The target is human ferredoxin-fold anticodon-binding domain-containing protein 1 (FDXACB1).

Target sequence: LYPPCYVHDVSFWIDQKKGFDELEFHTVARAVSQDTIISIQFLSRFQHPKTQQVSLCYRLTYQTCDKALTQQQVASMQSQFRKEIQQHLYVIPR

Starting nanobody, numbered sequentially along the chain: QVQLQESGGGLVQPGGSLRLSCAASGFTFSSYVMYWVRQAPEKGLEWVSAINRGGSITYYADSVKGRFTVSRDNAKNTLYLQMNSLKPEDAAQYYCARNVYTYTYEGMDRTMTWSYQYRGQGTQVTVSS

This is the structural model for those sequences.
Amino acid sequence: LYPPCYVHDVSFWIDQKKGFDELEFHTVARAVSQDTIISIQFLSRFQHPKTQQVSLCYRLTYQTCDKALTQQQVASMQSQFRKEIQQHLYVIPR
Amino acid sequence: QVQLQESGGGLVQPGGSLRLSCAASGFTFSSYVMYWVRQAPEKGLEWVSAINRGGSITYYADSVKGRFTVSRDNAKNTLYLQMNSLKPEDAAQYYCARNVYTYTYEGMDRTMTWSYQYRGQGTQVTVSS
């Protein structure tokens, strides 16, 4: 059996005054997932017409050859990732 | 030209400690997230630790968390790894690394992938047999 591949999207509002550090975002994703994320895809940028807040959306692909990942493990990693980006990148998950 | 030089490896007994250093030149060190990775014989590279550009946020693989501490001195262009409570499974060639990111476009989507292409010669850590 091939290792399963899991895809999860994350979207969040950014702090425009502090800016968004995409390379740090990438670092957090890799660290929280213990290096099981194999790619990160930018999907969209949205600016809210009333508040002018900006949100970004990314797609994370989880897969590894060295250990079996389960849906529950990936869901836990995704949940922790959302918390870590809020804390370290000053974003508000949607 | 990016250069990274690791040092501080050696032979240590289980439970012992080592401190690795990595001297960086040829780039603005303080502008980059830095990584420690390791490779045991006949195995691929394993991520060990990362540290943000300012040094205030650190990340660790689960296998080393609580035992290893990464730090950096941006004034000296030096990355460090303090390794405590060493185990036989920690024996490996240790590299400091700066990532190379690759962007691929499919239509309007942008995908980022990465490699540890910029790394030094490594420094060997051996835990006694």

Every structure and binding effect described here is computed, not measured.

The first mutant changes M to Y at position 112, in the binder's CDR3, and is strongly disfavored by the calculation. M112 rests against target H26 while its backbone hydrogen-bonds to that of target I40. With tyrosine, the nanobody cannot be placed reliably, perhaps because a rigid ring does not fit where the backbones run so close. The starting design remains the current lead.

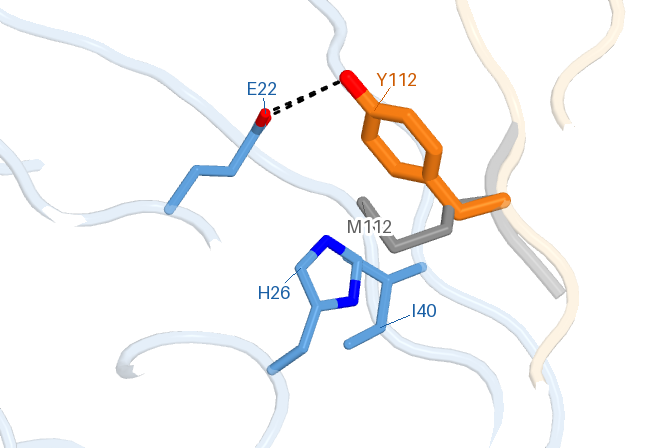
M to Y at position 112, with the old side chain gray, the new one orange, and target E22, H26 and I40 blue. Dashes in these pictures mark polar contacts in a single prediction; the text counts only contacts that most of the models share.

Changing M to A at position 112 is predicted to improve binding. Alanine gives up the contact with target H26, and binder Y116 stops leaning on target R30, but the backbone bond to target I40 survives. The position probably matters more for its main chain than for side-chain packing. This mutant becomes the current lead.

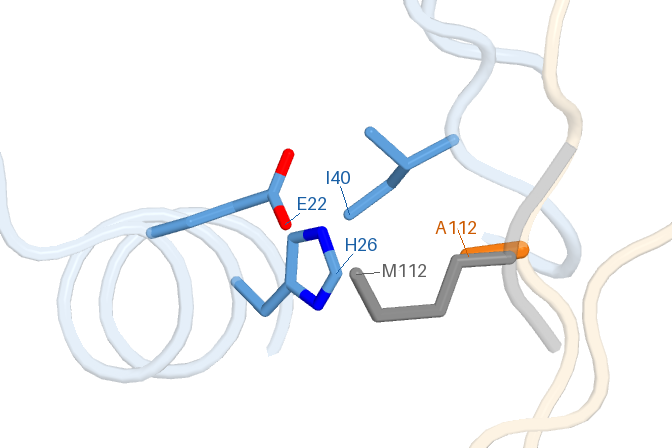
M to A at position 112, beside target E22, H26 and I40.

Next comes Y to W at position 116 in CDR3, which is predicted to impair binding severely. Y116 hydrogen-bonds to target R30, whereas the mutant yields no trustworthy complex. Either the missing hydroxyl or the larger ring could be responsible, and Y116 stays.

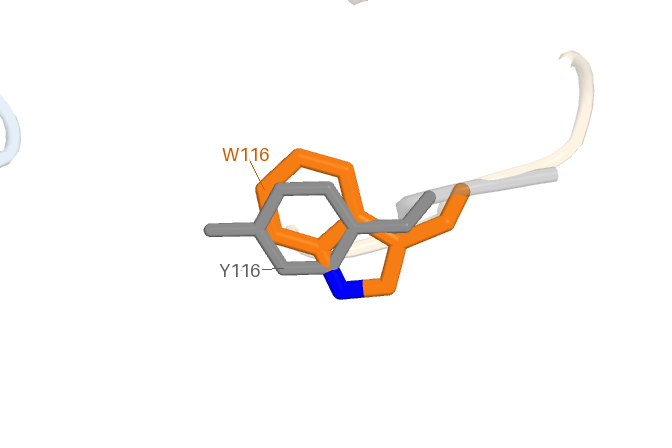
Y to W at position 116, with the old binder laid onto the new pose and no target residue near enough to draw.

With N to Q at position 99 in CDR3, predicted binding is essentially unchanged. The longer amide hydrogen-bonds to target T27 instead of R30. Binder Y101 settles against target R30 and binder Y116 bonds to target D35, but binder Y35 loses its bond to T27, and binder Y59 its packing against target T27 and V28. Gains and losses seem to cancel, and the change is not kept.

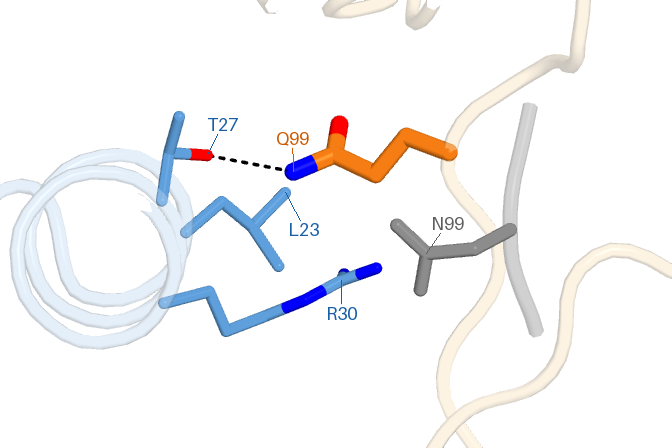
N to Q at position 99, near target L23, T27 and R30.

The calculation strongly disfavors W to F at position 114 in CDR3. Tryptophan spreads across target R30, I37, I38, S39 and I40; phenylalanine reaches H26 but lets go of I37 and S39. Among other shifts, binder Y116 gains contacts while binder N99 loses its bond to target R30. The smaller, wholly nonpolar ring appears to be a poor substitute on this patch, so W114 is retained.

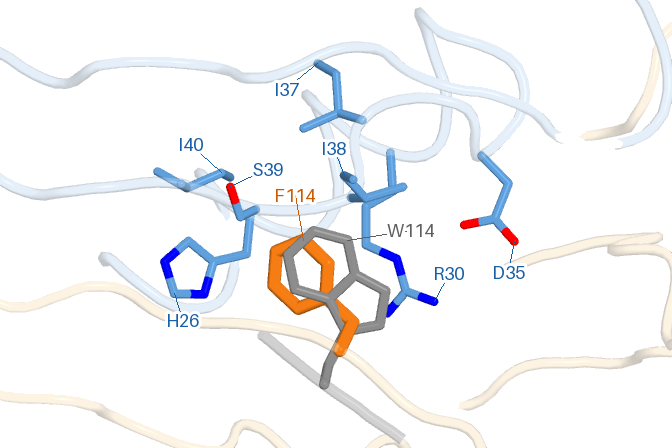
W to F at position 114, among target H26, R30, D35 and I37 through I40.

Changing I to A at position 57 in CDR2 is predicted to impair binding greatly. I57 lies against H88 on a target helix, and with alanine no dependable binding arrangement emerges. A methyl group is probably too short to supply that nonpolar contact. The current lead stands.

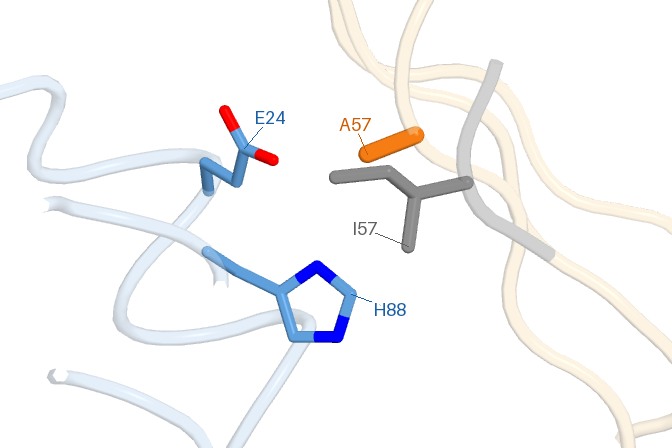
I to A at position 57, with target E24 and H88.

The mutant with N to E at position 99 is favored by the calculation. The asparagine's hydrogen bond to target R30 disappears, and glutamate only grazes target L23 and T27. Binder Y101 and Y116 gain contacts with target R30 and D35 respectively, while binder Y35 and Y59 lose theirs with target T27 and V28. Glutamine produces similar shifts without benefit, so the contacts do not explain the result, although negative charge near R30 may help. E99 joins A112 in the current lead.

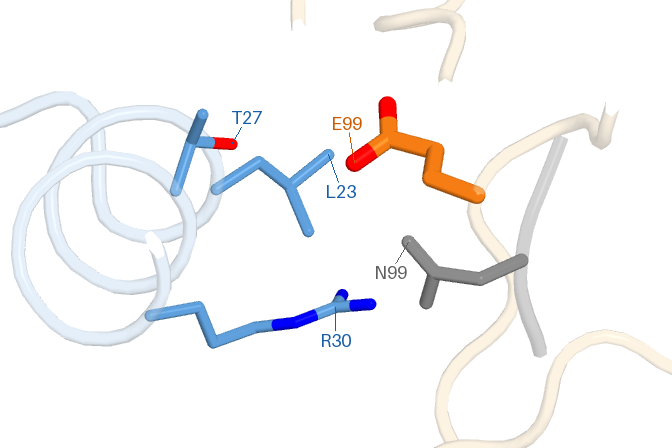
N to E at position 99, near target L23, T27 and R30.

In CDR2, A to S at position 50 makes no appreciable difference to predicted binding. Alanine just brushes target T27, and serine brushes both T27 and A31 without its hydroxyl finding a hydrogen bond to the target. Alanine stays.

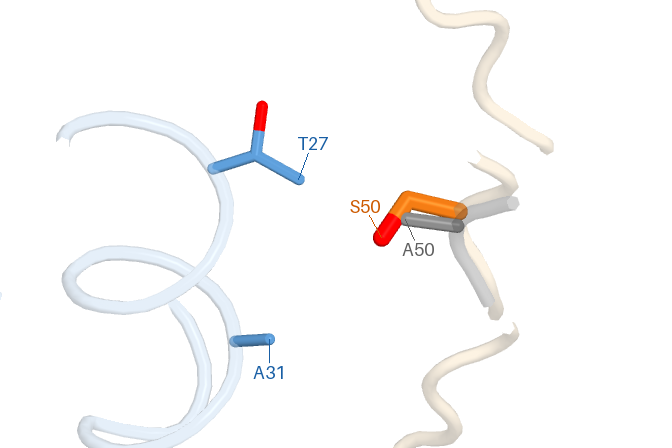
A to S at position 50, facing target T27 and A31.

Changing A to T at position 50 is neutral in the calculation. Threonine, like alanine, hardly reaches target T27. Binder A112 gains packing against target H26 as binder Y103 loses it, and binder Y59 slips off T27. The change is not carried forward.

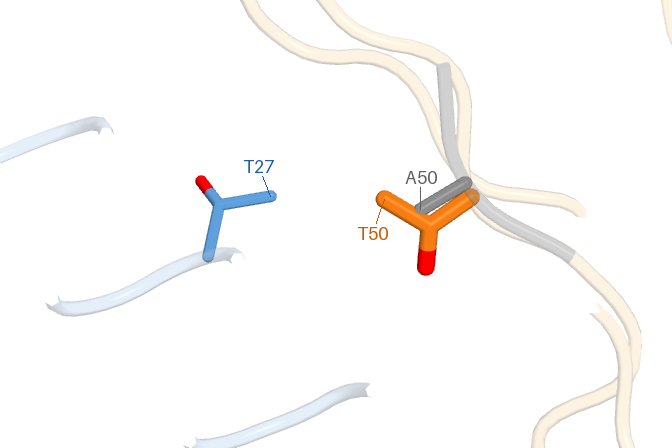
A to T at position 50, facing target T27.

Back in CDR3, A to V at position 112 is heavily disfavored by the calculation. Valine keeps the backbone bond to target I40 and adds packing against H26 and I40. Binder Y35 and Y59 regain contacts, though binder Y101 leaves target R30. These contacts do not readily account for so large a penalty. Branching next to the backbone may strain a site that suits alanine and tolerates flexible methionine. A112 remains.

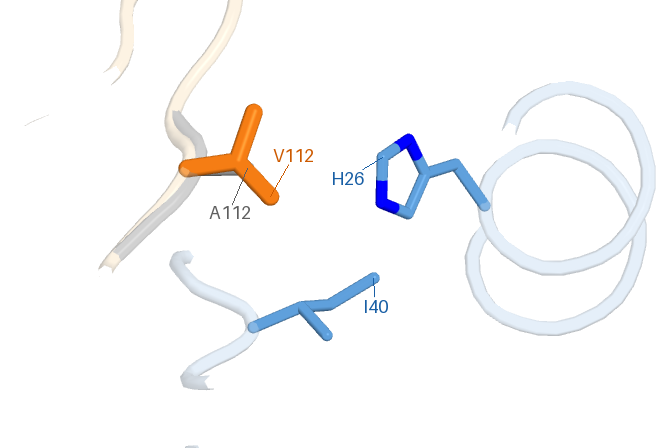
A to V at position 112, beside target H26 and I40.

The change of A to V at position 50 is predicted to improve binding. A glancing touch on target T27 becomes real packing. Binder Y59 shifts from T27 to target V28 and V32, and binder N52 gains a hydrogen bond to target E24. Since similarly shaped threonine brings no benefit, the gain plausibly comes from presenting a fully nonpolar surface to this helix. V50 enters the current lead.

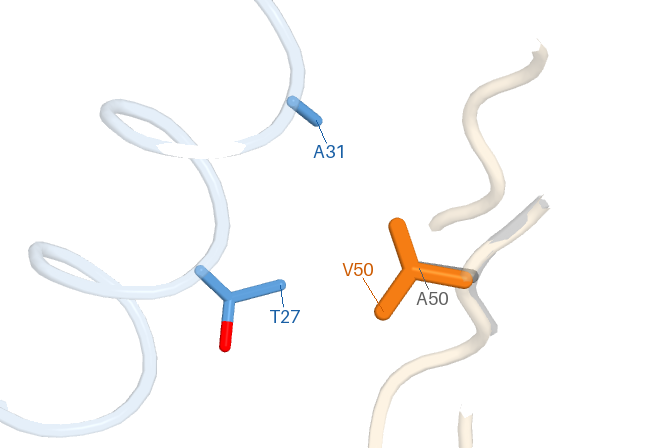
A to V at position 50, facing target T27 and A31.

Combining V to I at position 33 in CDR1 with V to Y at position 50 is predicted to impair binding sharply. Where V33 only skims target T27, I33 presses against L23 and T27. Y50 keeps valine's contact with T27, reaches target A31, and hydrogen-bonds to E24 and T27. Binder E99 gains a salt bridge to target R30, but binder N52, Y101 and Y103 lose contacts with target E24, R30 and H26 respectively. The added bulk may displace its neighbors, though neither change can be blamed alone. Both are dropped.

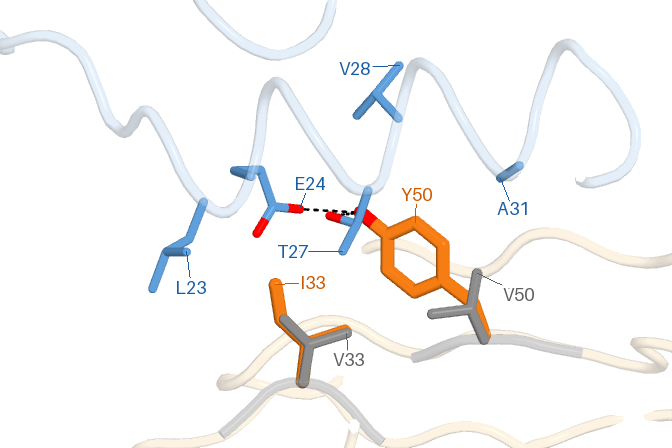
V to I at position 33 and V to Y at position 50, with target L23, E24, T27, V28 and A31.

Pairing V to S at position 33 with W to Y at position 114 leaves predicted binding about level. S33 turns a marginal contact with target T27 into a hydrogen bond. Y114 still lies against target R30 and I37, trading the packing along I38 to I40 for hydrogen bonds to D35 and the I37 backbone. Its hydroxyl may compensate in a way phenylalanine cannot, or serine may be offsetting a loss. The current lead is unchanged.

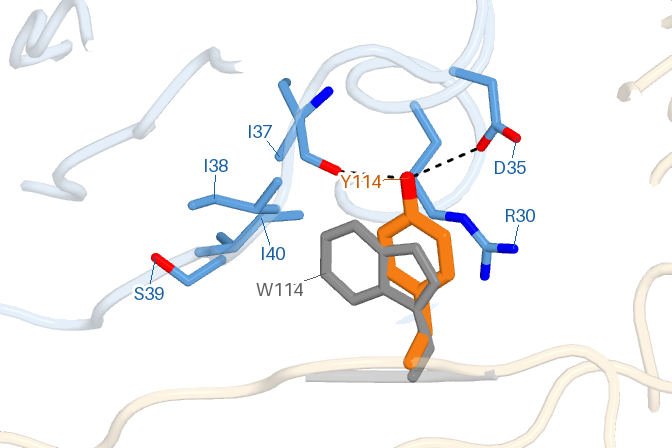
W to Y at position 114, among target R30, D35 and I37 through I40.

Together, V to A at position 33 and D to V at position 109 in CDR3 are slightly favored by the calculation. A33, like valine, scarcely meets target T27. V109 loses aspartate's hydrogen bond to target Q41 but keeps the packing there and extends it to L43, while binder T111 now bonds to Q41. Covering a leucine with a nonpolar side chain could explain the small gain, but the two changes are not tested separately. Both are kept.

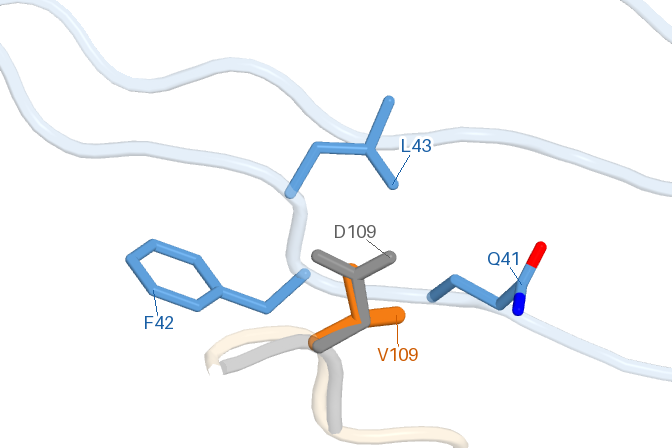
D to V at position 109, alongside target Q41, F42 and L43.

The best design overall carries A33, V50, E99, V109 and A112. It is predicted to bind far better than the start, with a confidently modelled interface.

Final sequence: QVQLQESGGGLVQPGGSLRLSCAASGFTFSSYAMYWVRQAPEKGLEWVSVINRGGSITYYADSVKGRFTVSRDNAKNTLYLQMNSLKPEDAAQYYCAREVYTYTYEGMVRTATWSYQYRGQGTQVTVSS

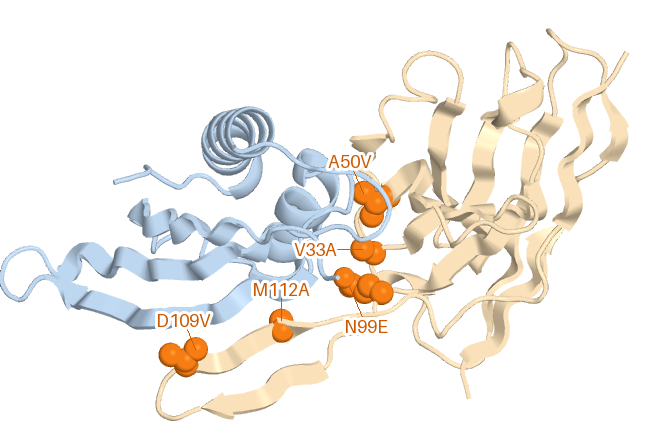
The whole final complex, with the target pale blue, the binder pale orange, and side chains that differ from the start as orange spheres.

The predictions favor a binder that holds both a strand edge and the neighboring helices of this target. Along the strand, binder R110 and A112 pair backbones with target F42 and I40. Position 112 does best small and unbranched, and 114 with a broad tryptophan, tyrosine being tolerated at least alongside S33. Binder Y116 offers a hydroxyl to target D35, and nonpolar V109 is compatible with target L43.

On the helices, the calculation prefers medium-sized nonpolar side chains at binder positions 50 and 57, against target T27 and H88, and glutamate over an amide at binder position 99. Binder Y35, W47, Y59 and Y101 supply aromatic packing, and binder R53 and R110 pair with target D21 and E22, although none of these is varied here. The predictions argue against a ring or branch at 112, phenylalanine at 114, tryptophan at 116, alanine at 57, and enlarging 33 and 50 together, even where such changes add contacts.